Antibody variants against an Actinomycetes carrier domain

The site on this carrier domain-containing protein from Actinomycetes poses a mixed chemical problem. Its helices and loops expose methionine, phenylalanine and leucine beside serines and charged side chains. An antibody Fv must cover the greasy surface without leaving polar groups buried and unpaired.

Target sequence: MTDTPSERPGADQIAAGVTAFLHERVKVTPDPEQDLFAAGLVSSMFAMELVVHLEREHDIVIAGPDLVLDNFRSVRRMTDLVLRLREEPVASGA

Starting Fv: VH: EVQLVQSGAEVKKPGESLKISCKGSGYTFTDSIIGWVRQMPGKGLEWMGMILVGYDVSYYSEKFKVQVTISADKSISTAYLQWSSLKASDTAMYYCARNESSESSYFDYWGQGTLVTVSS VL: DIVMTQTPLSLSVTPGQPASISCRSSQSFEEEALAELLHWYLQKPGQSPQLLIYELSNRFSGVPDRFSGSGSGTDFTLKISRVEAEDVGVYYCMQNQIALITFGQGTKVEIK

The two are predicted to dock like this:
């Protein structure tokens, strides 16, 4: 079993990835703390694309209680979400 | 011009399967979210679920989560709403509606509706 | 789940008179950014729903200025300053949060 993990991206690397995604998809490069919805930079339905992007990029599951707008309000908020969720054990039977 | 054209009315019996369609044109279909909305006779609008077409990912309201399947075929710009076993209580008008996910949080264009009648 | 409760459910209005429709959410939209989550639709008799007001207060293309939307927190209002015959139909509020979309029960507006 080769279970020595590769170096996982740190907070700065996660934030840079989210910012790059926003730049590619909606042509914005926000400050990490900027409120994306209040500033009108993205729509709340675009947040569903952010969910899919984060899940696929970081191999995490965003479901139920975490699927709330506040978690996607800024680059910083999304970074914190990824950091928290990748530390949680994967749900399994029983 | 953006259009959503739905498949025609259906008359079915309980226990039968059904797949109804919503074809989008006049825009880049894969950049959209397609939502499905039920309206029972004489009743209000109920959101059933939606599909992020470009990602092929569907989300459902809790009420409809195990009742229907939402899918899309990107090659023909068509979204689907599907039942494996219809009930009389599924008799309703069904609408599809579009959201352009990067720009808005609302449904701007709606299909004409598909009337589904399920009776013995 | 967020429940949107509309009042009244039915409204009969003399032409030229104002109408007011209330929509209350079971959860607060207190944060400034969440105003974009509340929309109003009109379903005229025999037609598909059509967007009327988006993001709390913005009129969709072609919507007359006699329509206005407002509100905050849990309480939202659609006003028609002077009801006309073409305004008959059922009005729905809709809230939209991530993967959670809810319509109010509808308010039927009729001309008496």
């Amino acid at each position: 079993m080769t279970d020595t993990p590769s170096e996982r991206p740190g907070a700065d690397q996660i934030a840079a990835g989210v910012t790059a995604f926003l730049h590619e998809r909606v042509k914005v490069t926000p400050d990490p703390e900027q409120d994306l919805f209040a500033a009108g930079l993205v729509s709340s339905m675009f947040a569903m694309e952010l969910v899919v992007h984060l899940e696929r990029e970081h191999d995490i599951v965003i479901a139920g209680p975490d699927l709330v707008l506040d978690n996607f309000r800024s680059v910083r908020r999304m970074t914190d979400l990824v950091l928290r969720l990748r530390e949680e054990p994967v749900a399994s039977g029983a | 011009e953006v259009q959503l054209v739905q498949s025609g009315a259906e008359v079915k019996k309980p226990g039968e399967s059904l797949k109804i369609s919503c074809k989008g044109s006049g825009y880049t279909f894969t950049d959209s979210i397609i939502g499905w909305v039920r309206q029972m006779p004489g009743k209000g609008l109920e959101w059933m679920g939606m599909i992020l077409v470009g990602y092929d990912v569907s989300y459902y309201s809790e009420k409809f989560k195990v009742q229907v399947t939402i899918s899309a075929d990107k090659s023909i710009s068509t979204a689907y709403l599907q039942w494996s076993s219809l009930k009389a209580s599924d008799t309703a008008m069904y609408y599809c509606a579009r959201n352009e996910s990067s720009e808005s949080s609302y449904f701007d264009y709606w299909g004409q509706g598909t009337l589904v009648t399920v009776s013995s | 789940d967020i429940v949107m409760t509309q009042t009244p459910l039915s409204l009969s209005v003399t032409p030229g008179q104002p109408a007011s429709i209330s929509c209350r959410s079971s959860q607060s939209f207190e944060e400034e950014a969440l105003a974009e989550l509340l929309h109003w639709y009109l379903q005229k008799p025999g037609q598909s729903p059509q967007l009327l007001i988006y993001e709390l207060s913005n009129r969709f293309s072609g919507v007359p200025d006699r329509f206005s939307g407002s509100g905050s927190g849990t309480d939202f209002t659609l006003k028609i300053s002077r009801v006309e015959a073409e305004d008959v139909g059922v009005y729905y509020c809709m809230q939209n949060q991530i993967a959670l979309i809810t319509f109010g029960q509808g308010t039927k507006v009729e001309i008496k």

Nothing here is measured in a lab: the structures are predicted, and each effect is computed from the modelled interface. Numbering is sequential along each chain and follows no antibody scheme.

At the start, heavy-chain Ile33, Asn99 and Phe107 surround target Met45, while heavy-chain Met50, Leu52 and Tyr59 meet target Met48. Light-chain CDR3 reaches the target loop from Leu67 to Val68. Each variant is compared with the parent sequence, meaning the best design so far.

Variant 1. With light-chain Ala33 to Val and light-chain Ile98 to Leu, computed binding goes up. Leu98 lies against the same target residues as isoleucine: Ala47, Met48, Leu67, Val68, Leu69 and Phe72. Val33 grazes target Phe37, Leu69 and Arg73, where alanine reaches only Arg73. A better nonpolar fit is plausible, but this variant cannot apportion the credit. Both mutations enter the parent sequence.

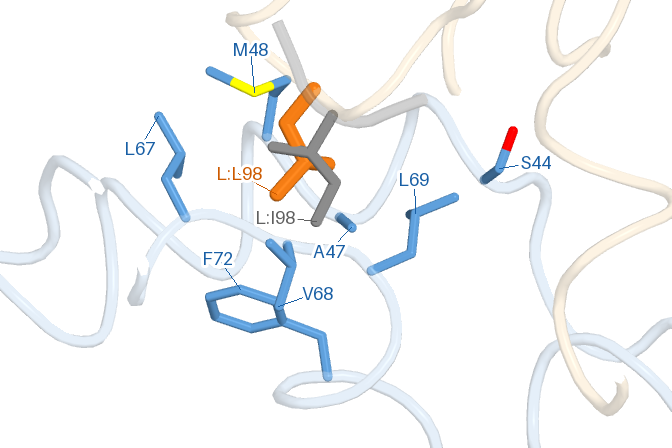
Light-chain Ile98 to Leu near target Ala47, Met48, Leu67 and Phe72, with the old side chain gray, the new one orange and target residues blue. Only one of the repeated predictions is pictured each time, with dashes for its possible hydrogen bonds; some don't hold up in repeat predictions, and the text doesn't count them.

Variant 2. Heavy-chain Leu52 to Lys and heavy-chain Phe107 to Val send computed binding sharply down. Lys52 trades leucine's contact with target Met48 for a salt bridge to target Glu49, and the smaller Val107 falls short of target Met45. Heavy-chain Tyr55 also loses its hydrogen bond to Glu49. The new charge pair apparently cannot repay the disturbed packing around both methionines.

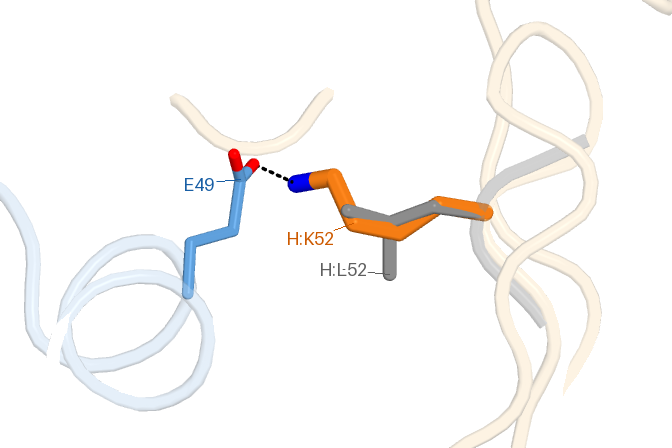
Heavy-chain Leu52 to Lys beside target Glu49, with the old binder overlaid on the new pose.

Variant 3. Heavy-chain Ser105 to His is paired with light-chain Glu32 to Tyr, and computed binding goes down. His105 hydrogen-bonds to target Ser44 and presses on Met45, both of which serine only brushes. Tyr32 replaces a salt bridge to target Arg73 with hydrogen bonds to Asp35 and Arg73 and packing against Phe37 and Ala38. The added contacts bring no net benefit, and either mutation could be responsible.

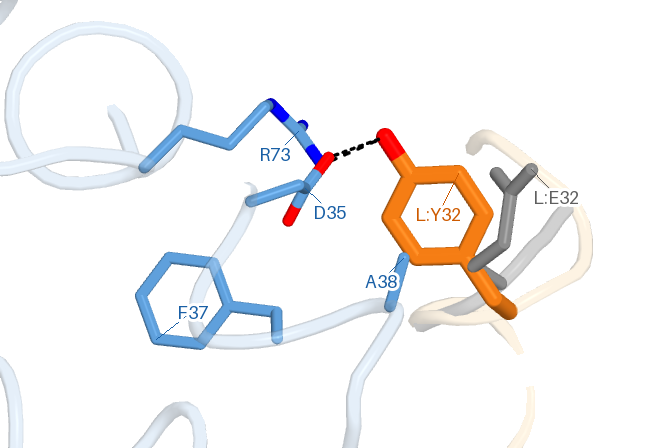
Light-chain Glu32 to Tyr near target Asp35, Phe37, Ala38 and Arg73, with the old binder overlaid on the new pose.

Variant 4. Heavy-chain Ser101 to Pro, in CDR3, moves computed binding up. Proline gives up serine's hydrogen bond to target Glu49, keeps the backbone hydrogen bond to target Ser43, and rests against Met45 and Phe46. Its nonpolar ring probably suits this patch and may also steady the loop. The mutation is carried forward.

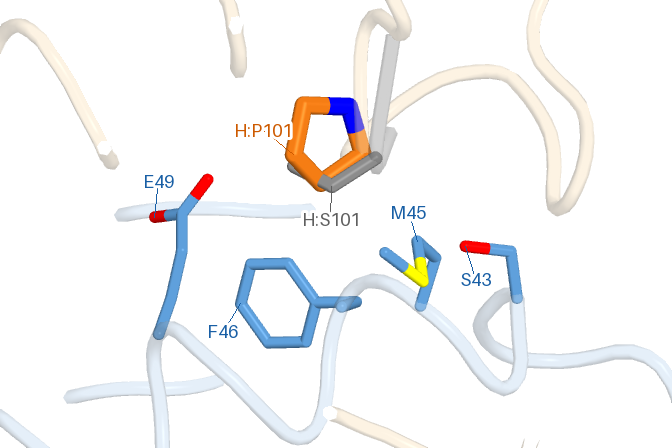
Heavy-chain Ser101 to Pro among target Ser43, Met45, Phe46 and Glu49.

Variant 5. After heavy-chain Ser105 to Thr, computed binding goes far down. Serine skims target Ser43, Ser44 and Met45, whereas threonine bears on Ser43, and light-chain Glu36 loses packing and a hydrogen bond with Ser44. Space may be tight here, though these modest contact changes do not explain so large a drop.

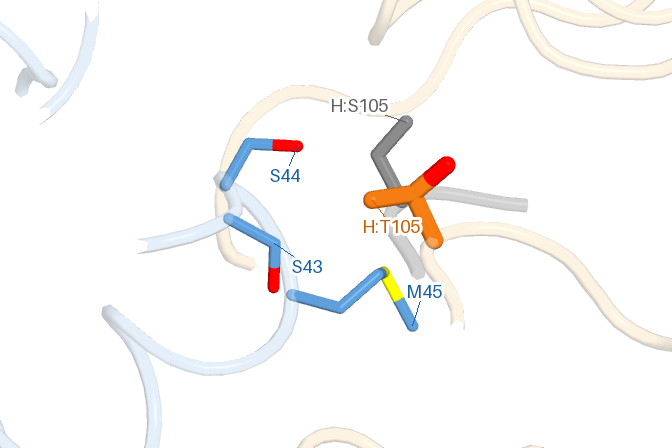
Heavy-chain Ser105 to Thr beside target Ser43, Ser44 and Met45.

Variant 6. Heavy-chain Pro101 to Gly brings computed binding down. The backbone hydrogen bond to target Ser43 and the contact with Phe46 disappear, leaving only a faint touch on Met45. This supports the idea that proline supplies both nonpolar surface and a useful loop shape.

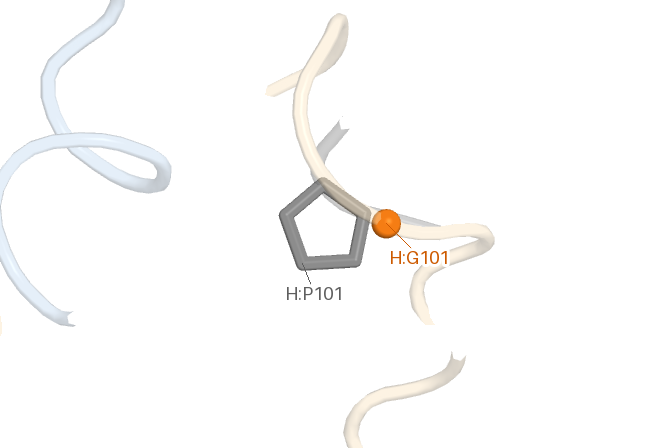
Heavy-chain Pro101 to Gly, with the old binder overlaid on the new pose and no target residue close enough to draw.

Variant 7. Light-chain Glu32 to Met leaves computed binding about level. In this parent sequence, glutamate rests on target Ala38, while methionine finds no lasting partner. That contact seems to contribute little.

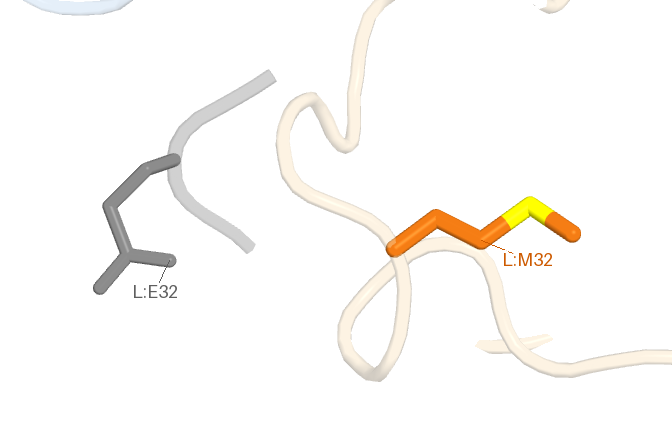
Light-chain Glu32 to Met, with the old binder overlaid on the new pose and no target residue within drawing range.

Variant 8. With light-chain Glu36 to Thr, computed binding is essentially unchanged. Glutamate lies against target Ser43 and Ser44 and hydrogen-bonds to the backbone and side chain of Ser44. Threonine keeps none of this. Such bonds may be worth little more than the bonds to water that they replace. The parent sequence retains Glu36.

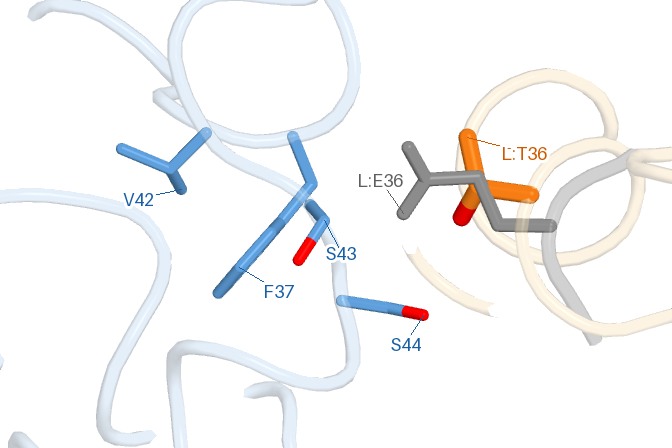
Light-chain Glu36 to Thr near target Phe37, Val42, Ser43 and Ser44.

Variant 9. Combining heavy-chain Ser105 to Arg with heavy-chain Phe107 to Asn takes computed binding down. Neither new side chain settles on the target, so target Met45 loses its aromatic partner. Heavy-chain Pro101 and Ser104 also lose their backbone hydrogen bonds to target Ser43. The loop appears to sit less well, although the two mutations cannot be separated.

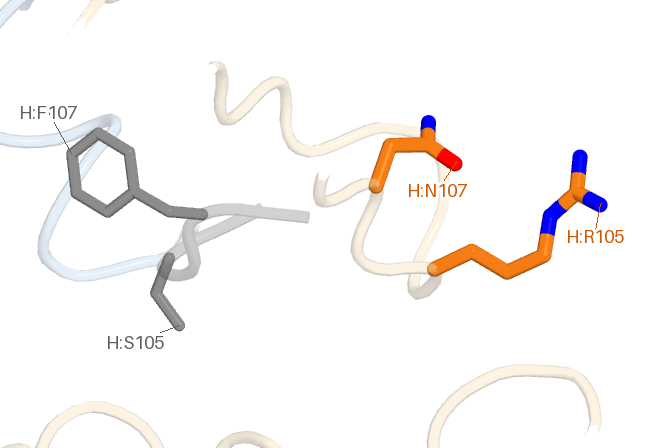
Heavy-chain Ser105 to Arg and Phe107 to Asn, with the old binder overlaid on the new pose and no target residue near enough to show.

Variant 10. When light-chain Glu36 to Thr accompanies light-chain Leu98 to Ile, computed binding goes down. Thr36 holds only a backbone hydrogen bond to target Ser44, while Ile98 gains target Phe72 and loses Met48. Because Thr36 alone is neutral in variant 8, isoleucine is the likelier cause. Leucine branches farther from the backbone, which may fit this surface better.

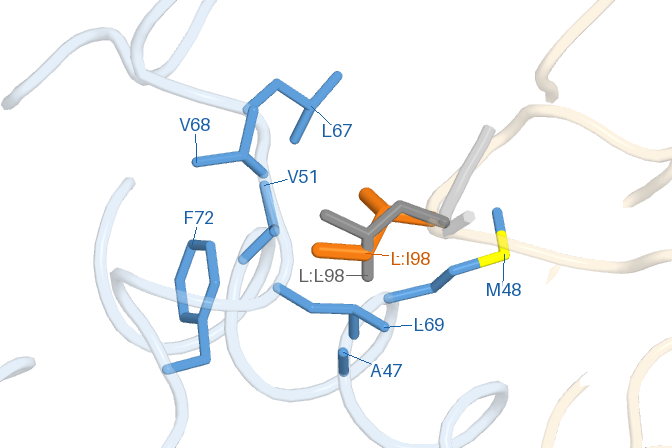
Light-chain Leu98 to Ile among target Ala47, Met48, Leu67, Leu69 and Phe72.

Variant 11. Light-chain Leu98 to Trp and light-chain Ala99 to Trp together push computed binding down. Trp98 exchanges target Met48 for Phe72, and Trp99 keeps alanine's contact with Met48 while adding target Leu67. Elsewhere, heavy-chain Glu100 gains a salt bridge to target Arg25. The contacts offer no clear explanation, but two bulky neighbouring rings may strain the fit.

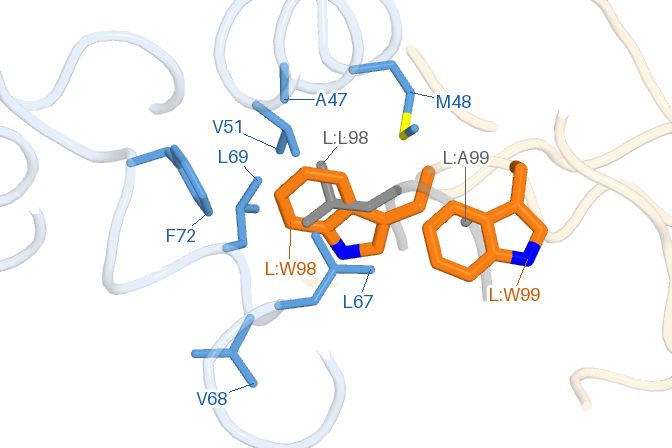
Light-chain Leu98 to Trp and Ala99 to Trp near target Met48, Val51, Leu67 and Phe72.

Variant 12. For light-chain Glu36 to Asp, computed binding holds steady. The shorter acid keeps the hydrogen bonds to target Ser44 and gives up packing against Ser43. Taken with variant 8, this suggests a tolerant position. The parent sequence stays as it is.

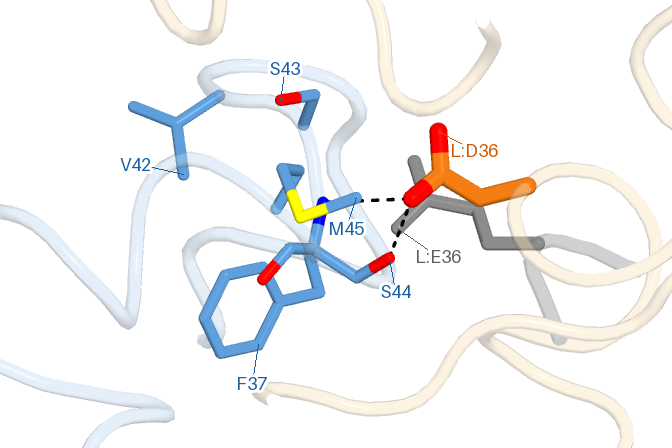
Light-chain Glu36 to Asp beside target Phe37, Ser43, Ser44 and Met45.

Variant 13. Light-chain Leu98 to Thr makes computed binding go down. Leucine spans target Ala47, Met48, Leu67, Val68 and Leu69, and threonine engages none of them consistently. It is probably too short and polar for this hydrophobic patch.

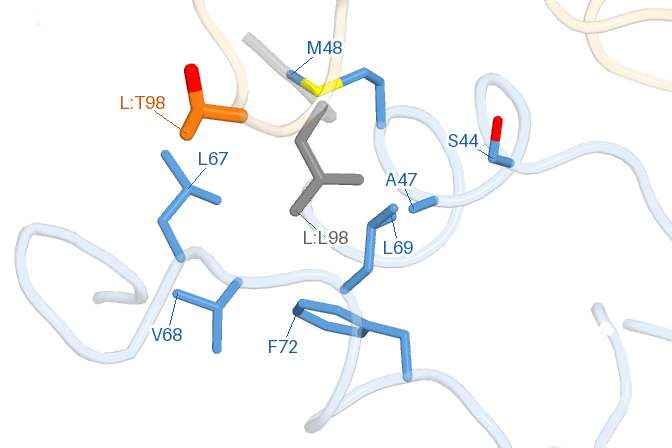
Light-chain Leu98 to Thr near target Ala47, Met48, Leu67, Val68 and Leu69.

Variant 14. Light-chain Glu30 to Leu with light-chain Ile101 to Val makes no appreciable difference to computed binding. Leu30 grazes target Arg73, as glutamate does, and also Asp70. Val101 loses a marginal contact with target Met45. Both positions seem peripheral, and neither mutation is kept.

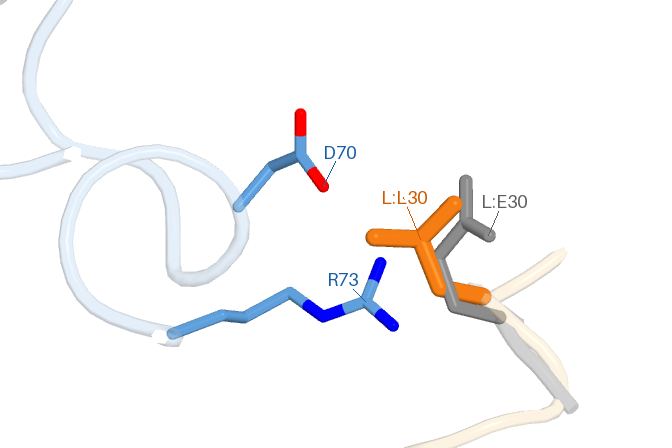
Light-chain Glu30 to Leu beside target Asp70 and Arg73.

Variant 15. Following light-chain Asn96 to Gln, computed binding goes down. Asparagine's slight contact with target Met45 vanishes, and light-chain Glu36 loses packing and a hydrogen bond with target Ser44. Variant 8 suggests that those Ser44 contacts are dispensable, so the cause is uncertain. The longer amide may fit poorly among the antibody's loops.

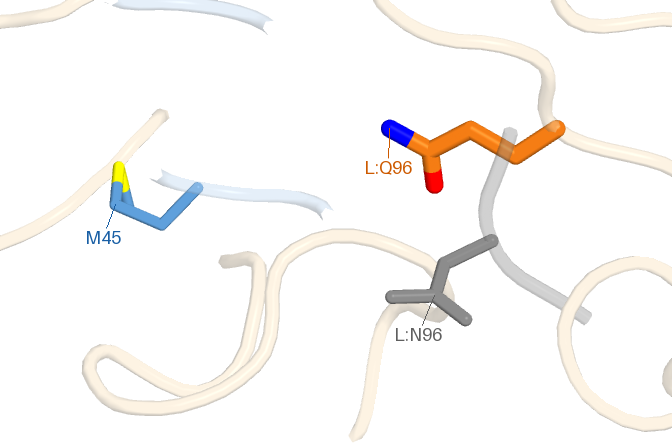
Light-chain Asn96 to Gln near target Met45.

Variant 16. Heavy-chain Ser102 to Leu comes with light-chain Glu31 to Asp, and computed binding goes up. Where serine only skirts target Val26 and Phe46, Leu102 nestles against both and against Arg25. Asp31 forms a salt bridge to target Arg73, whereas glutamate has no stable target contact. Light-chain Val33 gains packing with target Ala38, and light-chain Glu36 lets go of target Ser44. Hydrophobic cover, charge pairing or both could explain the gain, and both mutations are kept.

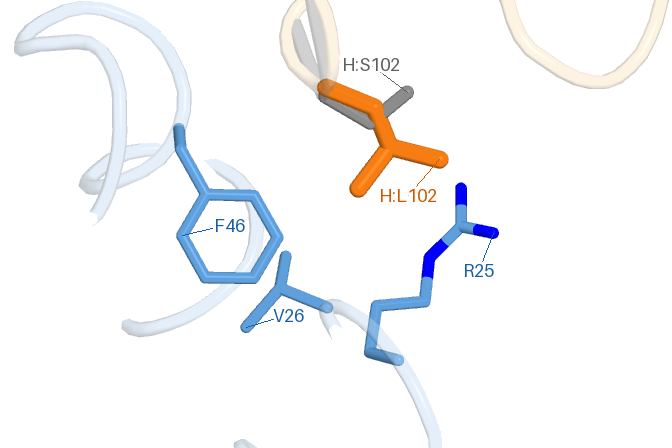
Heavy-chain Ser102 to Leu among target Arg25, Val26 and Phe46.

Variant 16 is the best design overall, with computed binding far above the start and a confidently predicted interface. It carries heavy-chain Ser101 to Pro and Ser102 to Leu, plus light-chain Glu31 to Asp, Ala33 to Val and Ile98 to Leu.

Final Fv: VH: EVQLVQSGAEVKKPGESLKISCKGSGYTFTDSIIGWVRQMPGKGLEWMGMILVGYDVSYYSEKFKVQVTISADKSISTAYLQWSSLKASDTAMYYCARNEPLESSYFDYWGQGTLVTVSS VL: DIVMTQTPLSLSVTPGQPASISCRSSQSFEDEVLAELLHWYLQKPGQSPQLLIYELSNRFSGVPDRFSGSGSGTDFTLKISRVEAEDVGVYYCMQNQLALITFGQGTKVEIK

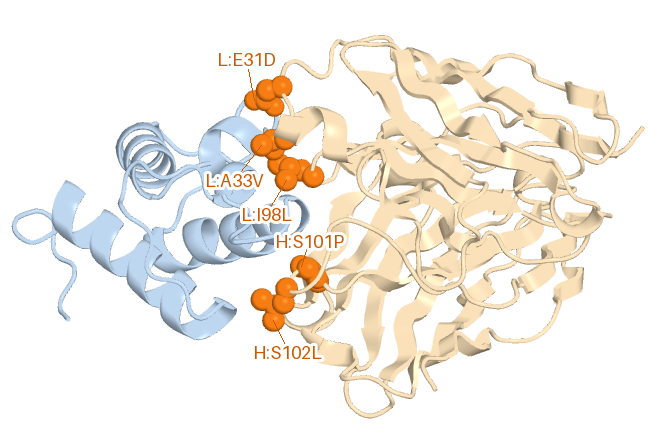
The whole final complex, with the target pale blue, the binder pale orange and side chains that differ from the start as orange spheres.

The predictions favor closely fitted, largely nonpolar cover over target Met45, Phe46 and Met48. Heavy-chain Ile33, Asn99 and Phe107 enclose Met45, and heavy-chain Met50, Leu52 and Tyr59 cover Met48, although none of these is tested alone. The clearest preferences are proline at heavy-chain 101, next to target Phe46, and leucine at light-chain 98, bridging target Met48 and the stretch from Leu67 to Leu69. Leucine at heavy-chain 102 and aspartate at light-chain 31 are favored as a pair. The best model also retains hydrogen bonds from the heavy-chain CDR3 backbone to target Ser43 and from heavy-chain Tyr55 to target Glu49.

The predictions argue against enlarging heavy-chain Ser105 or light-chain Asn96, and against glycine at heavy-chain 101, threonine at light-chain 98 or paired tryptophans at light-chain 98 and 99. Replacing heavy-chain Leu52 or Phe107 also looks costly, on evidence from combined mutations. Light-chain positions 30 and 36 appear more forgiving. On this target, extra polar contacts or extra bulk do not reliably raise computed binding, and the fit around the hydrophobic residues seems to matter more.